# Mutating a nanobody against a Bacillota helix-turn-helix regulator

The starting design is a nanobody (VHH) that sits against a mostly helical surface of its target, a helix-turn-helix transcriptional regulator from Bacillota. All structures and outcomes here are computed predictions, untested by experiment.

Target: MKISYHRLLKLMIDKNMKKKDLQALTGLSASSIAKLSRDEMISMDALIKICAVFGVQFSDVVEIVYENADDTGQ

Starting design: QVQLVESGGGLVQPGGSLRLSCAASGFTGLVVVVAWFRQAPGKEREGVSWLHTVIDLKTYVDSVKDRFTISRHNANNTVYLQMNMLKPEDTAIYYCAALERKTVGGITTLTLYWGQGTQVTVSS

Modelled complex:
């Protein structure tokens, strides 16, 4: 099971925002920004800061990627 | 018209304290972050402290933790940075920045505003 920040990347593109801008606006650590680039888990606090900046929900920022169709649990 | 005005900078000895103020006016949207940045000679501008106003959360870069405190005084739309135990490496121009989120007709825009900066000098 993997996660993806593709929706966040799209949000940033729509707002003409680079990762350096996101870091500056949110105060996220360099480690957290790097984890976004690698689709790794970040803290709930970091997600909340991102969501609050854009005025969006968690599902607008991150999604779970199921590697097999069977992983949907049906 | 949006304005951010910093004040409170100056010359101080190591171990001393200063309180910076950022007076804000003219916002028509929601200010979602107010932050302090600093730029030392020959260095890139770096973030120091953030007040996430929607969730009422304060964040600090590690180098100033337990020495600096960000606070807000809603009555006068002013954000403060209390700087204690100052060190020569804290010498920089300090900038206030505010992020405005504004939604009009279903379209959301984010605009970052900057103050002019105030000099803080900590003599060694």
């Amino acid at each position: 099971m993997k996660i993806s920040y593709h929706r966040l990347l799209k949000l940033m593109i729509d707002k003409n925002m680079k990762k350096k801008d996101l870091q500056a606006l949110t105060g996220l650590s360099a480690s957290s920004i790097a984890k976004l680039s690698r689709d790794e888990m970040i803290s709930m606090d970091a997600l909340i800061k991102i969501c609050a900046v854009f005025g969006v929900q968690f599902s607008d920022v991150v999604e779970i990627v199921y590697e097999n169709a069977d992983d949907t649990g049906q | 018209q949006v304005q951010l005005v910093e004040s409170g900078g100056g010359l101080v000895q190591p171990g001393g304290s200063l309180r910076l103020s950022c007076a804000a006016s003219g916002f028509t949207g929601l200010v979602v972050v107010v932050a302090w940045f600093r730029q030392a000679p020959g260095k890139e501008r770096e973030g120091v402290s953030w007040l996430h106003t929607v969730i009422d959360l304060k964040t600090y870069v590690d180098s100033v933790k337990d020495r600096f405190t960000i606070s807000r005084h809603n009555a006068n739309n002013t954000v403060y940075l209390q700087m204690n135990m100052l060190k020569p490496e804290d010498t920089a121009i300090y900038y206030c920045a505010a992020l405005e989120r504004k939604t009009v007709g279903g379209i959301t825009t984010l605009t970052l505003y900057w103050g002019q900066g105030t000099q803080v000098t900590v003599s060694s």

Numbering runs sequentially along each chain and follows no antibody scheme.

In CDR2, Trp50 and His52 hydrogen-bond to the target backbone at Ala24 and Thr26 respectively, while Ile55, Leu57 and Thr59 gather around target Lys49. In CDR3, Leu99, Leu110 and Leu112 cover target Leu25, Val53 and Phe54, Arg101 bonds to the target backbone, and Thr108 reaches target Lys15. Framework Phe37 rests on target Ala24, and Glu44 forms a salt bridge with target Lys20.

## Trial 1: His52 to Phe

Compared with the starting design, His52 to Phe produces much tighter predicted binding. This CDR2 position gives up its hydrogen bond but still lies against target Thr26 and Lys49. A nonpolar ring probably suits the threonine methyl group and the lysine's hydrocarbon stem better than histidine does. Phe52 is carried forward.

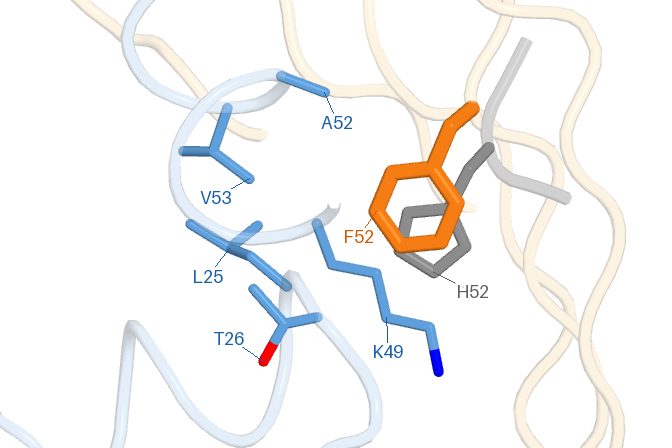
His52 to Phe, with the old side chain gray, the new one orange, and target residues including Thr26 and Lys49 blue. Throughout, dashed lines are the polar contacts of just the one model drawn; the text follows the consensus of the predictions, so the two can differ.

## Trial 2: Trp50 to Asn

If the binder takes on Trp50 to Asn, its engagement will likely be severely impaired. Tryptophan bonds to target Ala24 and covers Thr26 and Gly27, whereas the variant has no reliable placement. Glycine leaves the backbone exposed, which may favor a broad, flat partner. Trp50 stays.

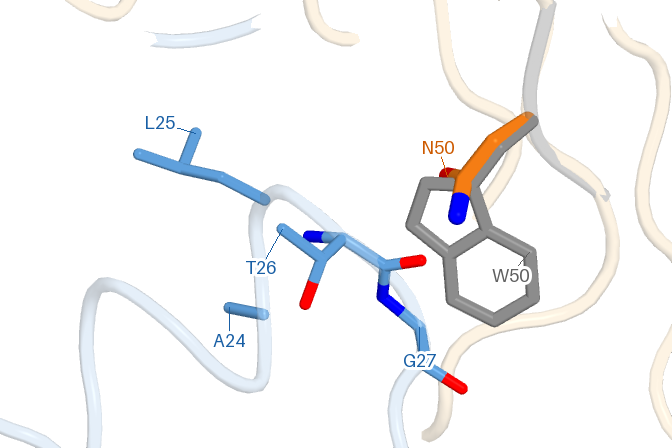
Trp50 to Asn, laid onto the earlier design's pose, beside target Ala24 through Gly27.

## Trial 3: Val33 to Leu, Val54 to Leu, Ile107 to Leu

Against the best design so far, leucines replacing Val33, Val54 and Ile107 likely win on binding. In CDR1, Leu33 settles against target Leu25, which valine only grazes. Binder Leu54 brushes target Ala52 and Gly55, and position 107 still makes no lasting contact. The longer reach at 33 may help, but its effect is not isolated. All three are kept.

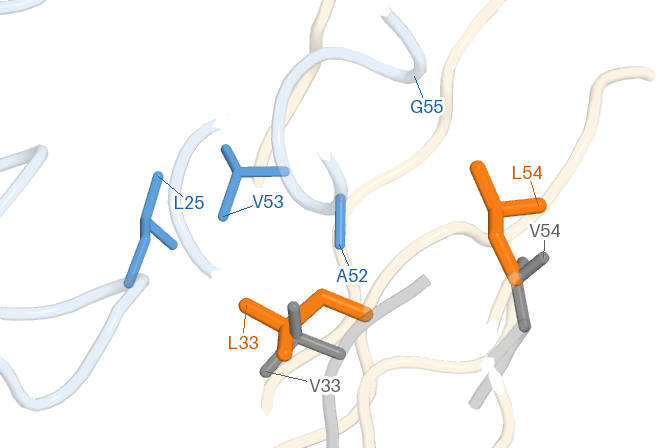
Val33 to Leu and Val54 to Leu, with target Leu25, Ala52, Val53 and Gly55.

## Trial 4: Val32 to Ala, Ile55 to Val, Leu99 to Tyr

Together, Val32 to Ala, Ile55 to Val and Leu99 to Tyr produce much looser predicted binding. Ala32 remains marginal, Val55 only skims target Ala52, and Tyr99 reaches target Val53 as well as Leu25. Tyrosine's bulk and hydroxyl may fit this nonpolar patch poorly, but the contacts show no clear cause. The set is dropped.

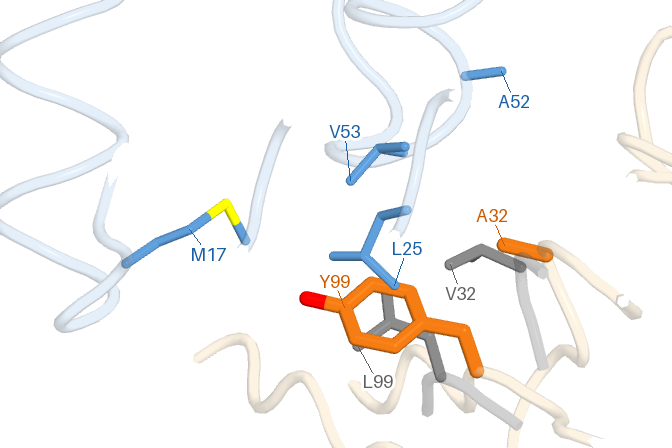
Leu99 to Tyr and Val32 to Ala, with target Met17, Leu25, Ala52 and Val53.

## Trial 5: Trp50 to Thr

With Trp50 to Thr, engagement will likely be greatly weakened. No dependable bound arrangement emerges, presumably because threonine is too short to span target Ala24, Thr26 and Gly27. Trp50 stays.

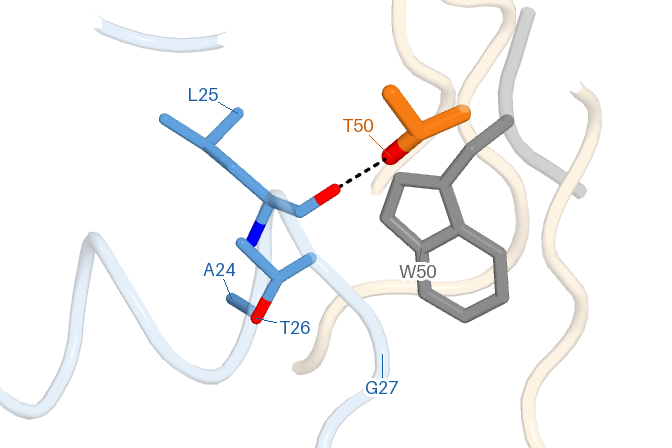
Trp50 to Thr, with target Ala24 through Gly27.

## Trial 6: Trp50 to Pro, Phe52 to Ser

Against the best design so far, Trp50 to Pro with Phe52 to Ser likely loses heavily. Both rings that meet target Thr26 are removed, and the binder's position becomes uncertain. Proline might also distort the strand. Neither is kept.

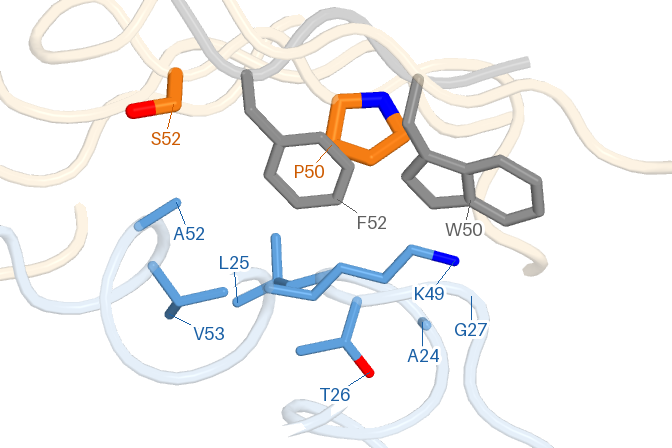
Trp50 to Pro and Phe52 to Ser, with target residues including Ala24, Thr26 and Lys49.

## Trial 7: Leu33 to Asn, Ile55 to Val, Arg101 to Pro

Combining Leu33 to Asn, Ile55 to Val and Arg101 to Pro gives far weaker computed binding. Asn33 leaves target Leu25 for a hydrogen bond to the Val53 backbone, while Val55 still meets target Ala52. Pro101 lacks arginine's bond to the target Phe54 backbone, and Thr108 loses target Lys15. Lost nonpolar packing and a disturbed CDR3 could both contribute. The set is dropped.

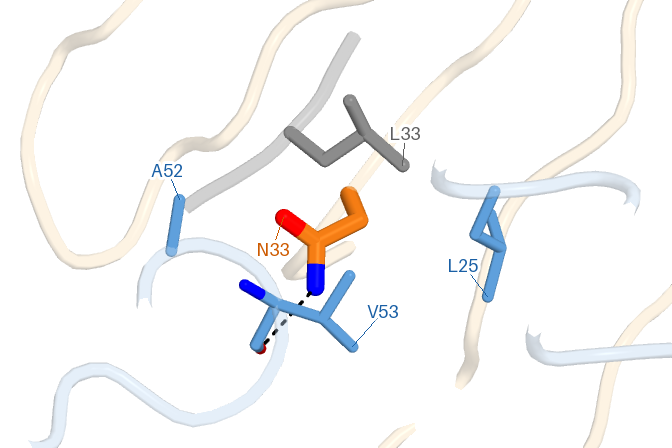
Leu33 to Asn, with target Leu25, Ala52 and Val53.

## Trial 8: Val32 to Thr, Ile55 to Val

If the binder takes on Val32 to Thr and Ile55 to Val, engagement will likely be enhanced. Threonine resembles valine in shape but carries a hydroxyl, and a glancing CDR1 contact becomes a hydrogen bond to the target Val53 backbone. Val55 touches target Ile48 as well as Ala52. Either mutation could supply the gain, and both are carried forward.

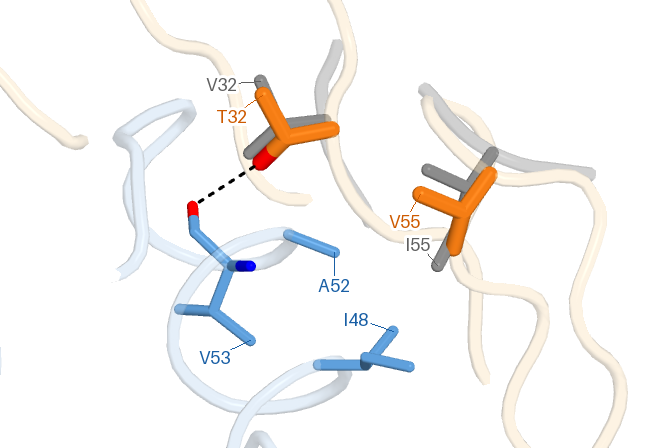
Val32 to Thr and Ile55 to Val, with target Ile48, Ala52 and Val53.

## Trial 9: Thr108 to Gly

Against the best design so far, Thr108 to Gly likely ties. The hydrogen bond to target Lys15 uses the binder's backbone and survives, so the side chain seems dispensable. Thr108 stays.

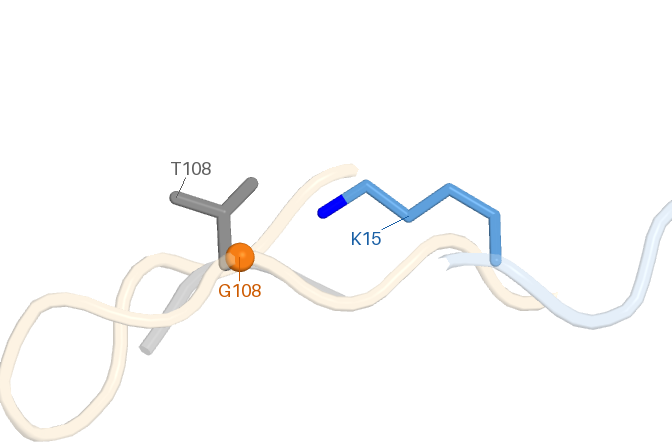
Thr108 to Gly, with target Lys15.

## Trial 10: Phe52 to Gln

Phe52 to Gln produces much looser modelled binding. The ring now lies among target Thr26, Lys49, Ala52 and Val53, and without it the binder cannot be placed with confidence. A flexible, polar amide is probably a poor match for this largely hydrocarbon surface. Phe52 stays.

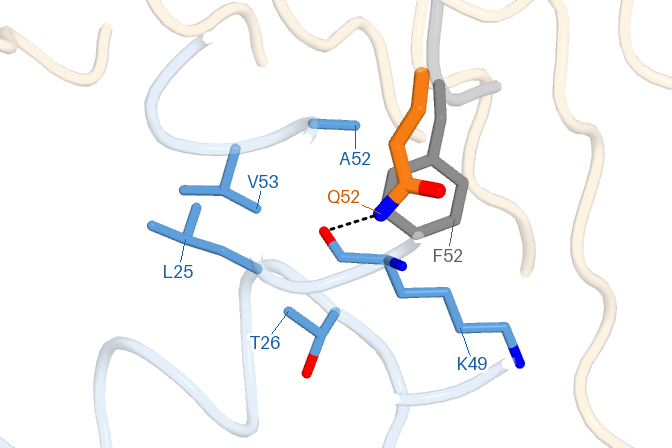
Phe52 to Gln, with target Leu25, Thr26, Lys49, Ala52 and Val53.

## Trial 11: Leu33 to Glu, Phe52 to Trp, Thr108 to Asp

With Leu33 to Glu, Phe52 to Trp and Thr108 to Asp, engagement will likely be strongly impaired. Asp108 gains a salt bridge to target Lys15, but Glu33 brings a charge against nonpolar target Leu25. Trp52 misses target Val53, and Thr32 loses its hydrogen bond. A poorly placed charge or an oversized ring may outweigh the salt bridge. None is kept.

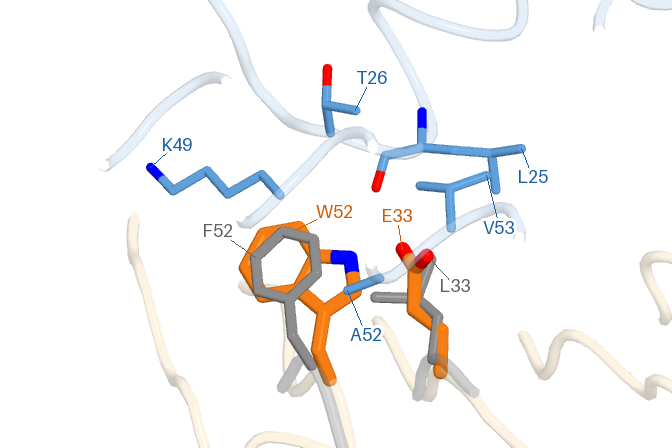
Phe52 to Trp and Leu33 to Glu, with target residues including Leu25, Lys49 and Val53.

## Trial 12: Phe52 to Tyr, Thr108 to Val

Against the best design so far, Phe52 to Tyr with Thr108 to Val likely loses on binding. Tyr52 hydrogen-bonds to the target backbone at Leu25 and Thr26, but gives up packing against Thr26 and Val53, and binder Thr32 loses its bond. Val108 keeps the link to target Lys15, so the added hydroxyl is the likelier cause, though not isolated. Both are dropped.

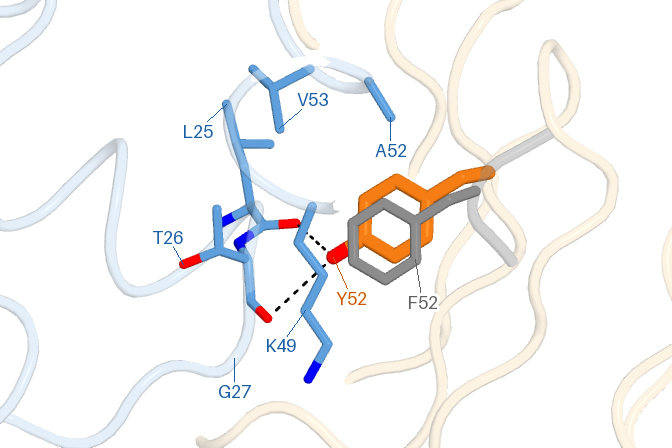
Phe52 to Tyr, with target residues including Leu25, Thr26 and Val53.

## Trial 13: Val34 to Phe, Arg101 to Met

Val34 to Phe with Arg101 to Met gives roughly equivalent predicted binding. Position 34 stays off the interface, and Met101 trades the hydrogen bond to target Phe54 for faint contact with Phe54 and Gly55. That bond appears to add little. Neither is adopted.

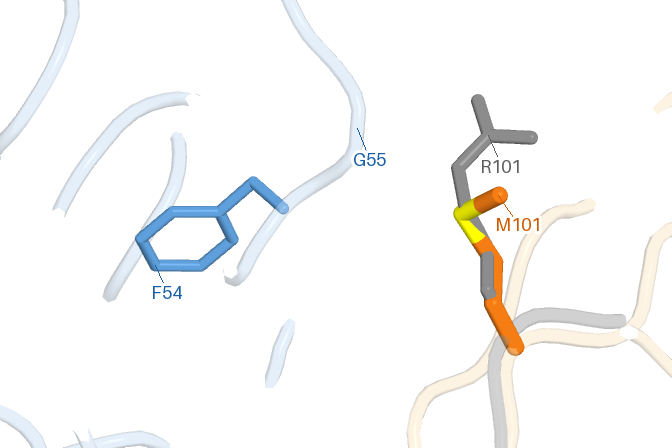
Arg101 to Met, with target Phe54 and Gly55.

## Trial 14: Leu33 to Met

If the binder takes on Leu33 to Met, engagement will likely fall sharply. Methionine still rests on target Leu25. Elsewhere, Val55 loses target Ala52 and Thr59 gains a hydrogen bond to target Lys49. These small shifts do not explain so large a loss. Leu33 stays.

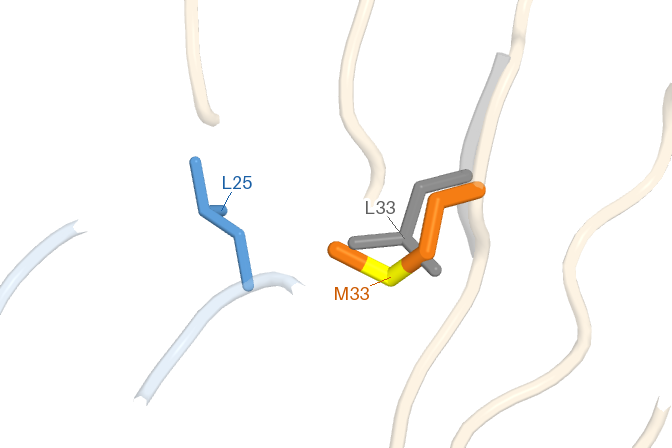
Leu33 to Met, with target Leu25.

## Trial 15: Trp50 to Ser

Against the best design so far, Trp50 to Ser likely loses by a wide margin. No convincing complex forms in the prediction. Serine can donate a hydrogen bond, but probably cannot both reach target Ala24 and cover Thr26 and Gly27. Trp50 stays.

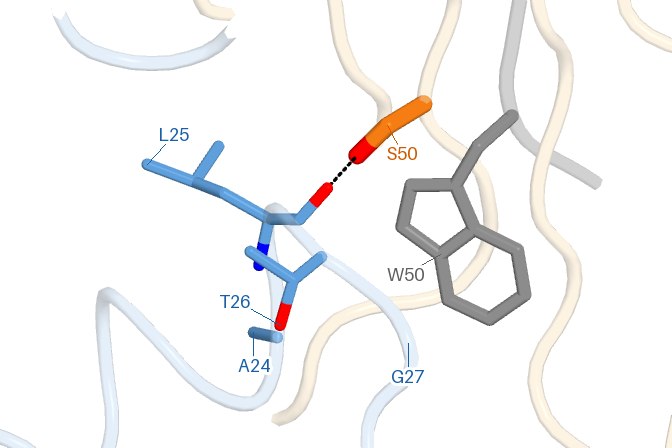
Trp50 to Ser, with target Ala24 through Gly27.

## Trial 16: Trp50 to Gln, Thr109 to His

Trp50 to Gln with Thr109 to His produces far looser predicted binding. Gln50 only grazes target Ala24 through Gly27, without tryptophan's hydrogen bond, and His109 loses a faint touch on target Lys15. The earlier single mutations suggest that removing the indole ring is the main cost. Both are dropped.

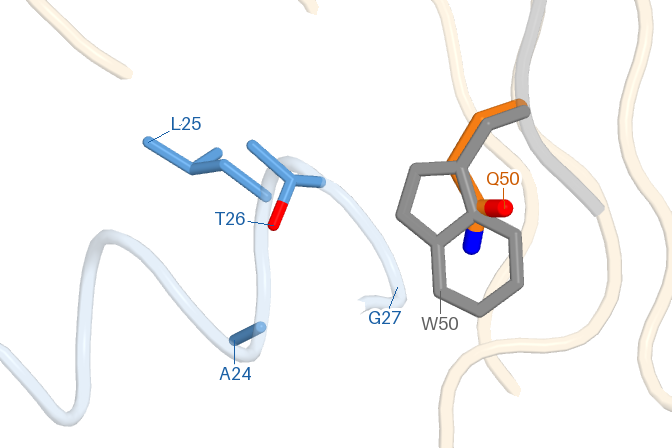
Trp50 to Gln, with target Ala24 through Gly27.

## Trial 17: Thr32 to Val, Trp50 to Asp, Thr59 to Arg

With Thr32 to Val, Trp50 to Asp and Thr59 to Arg, engagement will likely be badly impaired. The side chains that bond to target Val53 and Ala24 are gone, and arginine might repel target Lys49, against which Thr59 rests. The pose is too uncertain to separate these effects. None is kept.

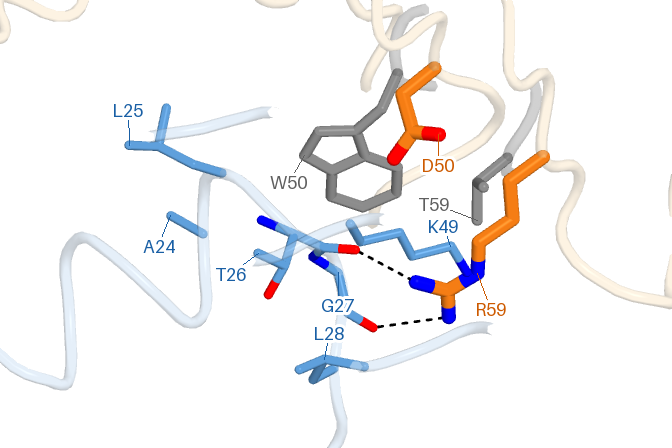
Thr59 to Arg and Trp50 to Asp, with target Ala24 through Leu28 and Lys49.

## Trial 18: Val34 to Met

Against the best design so far, Val34 to Met likely ties. Neither side chain makes lasting target contact from this CDR1 position, which probably explains the tolerance. Val34 stays.

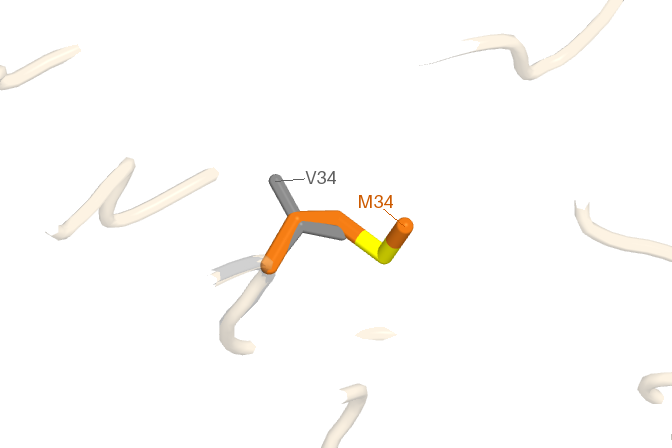
Val34 to Met, with no target residue near enough to draw.

## What this target wants from a binder

The best design overall comes from trial 8 and is predicted to bind far better than the start. It carries Val32 to Thr, Val33 to Leu, His52 to Phe, Val54 to Leu, Ile55 to Val and Ile107 to Leu.

Final design: QVQLVESGGGLVQPGGSLRLSCAASGFTGLVTLVAWFRQAPGKEREGVSWLFTLVDLKTYVDSVKDRFTISRHNANNTVYLQMNMLKPEDTAIYYCAALERKTVGGLTTLTLYWGQGTQVTVSS

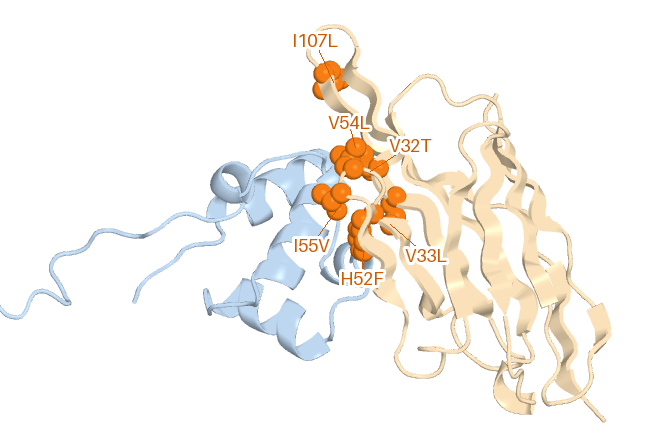
The final complex, with the target pale blue, the binder pale orange, and side chains that differ from the start as orange spheres.

The predictions favor an aromatic pair in CDR2. Trp50 covers target Thr26 and Gly27 while bonding to the Ala24 backbone, and Phe52 sets a nonpolar ring among target Thr26, Lys49, Ala52 and Val53. Around them, the favored design places Leu33 on target Leu25, the Thr32 hydroxyl at the target Val53 backbone, and compact Val55 on target Ile48 and Ala52, though each arrives alongside other mutations. The CDR3 leucines extend this nonpolar cover. Binder positions 34, 101 and 108 tolerate some substitutions.

The predictions argue against replacing Trp50, putting a polar side chain at binder position 52, or exchanging Leu33 even for methionine. Larger rings at 52, tyrosine at 99 and proline at 101 are also suspect, though tested only in combination. An added hydrogen bond or salt bridge is not expected to rescue a design that gives up this nonpolar fit.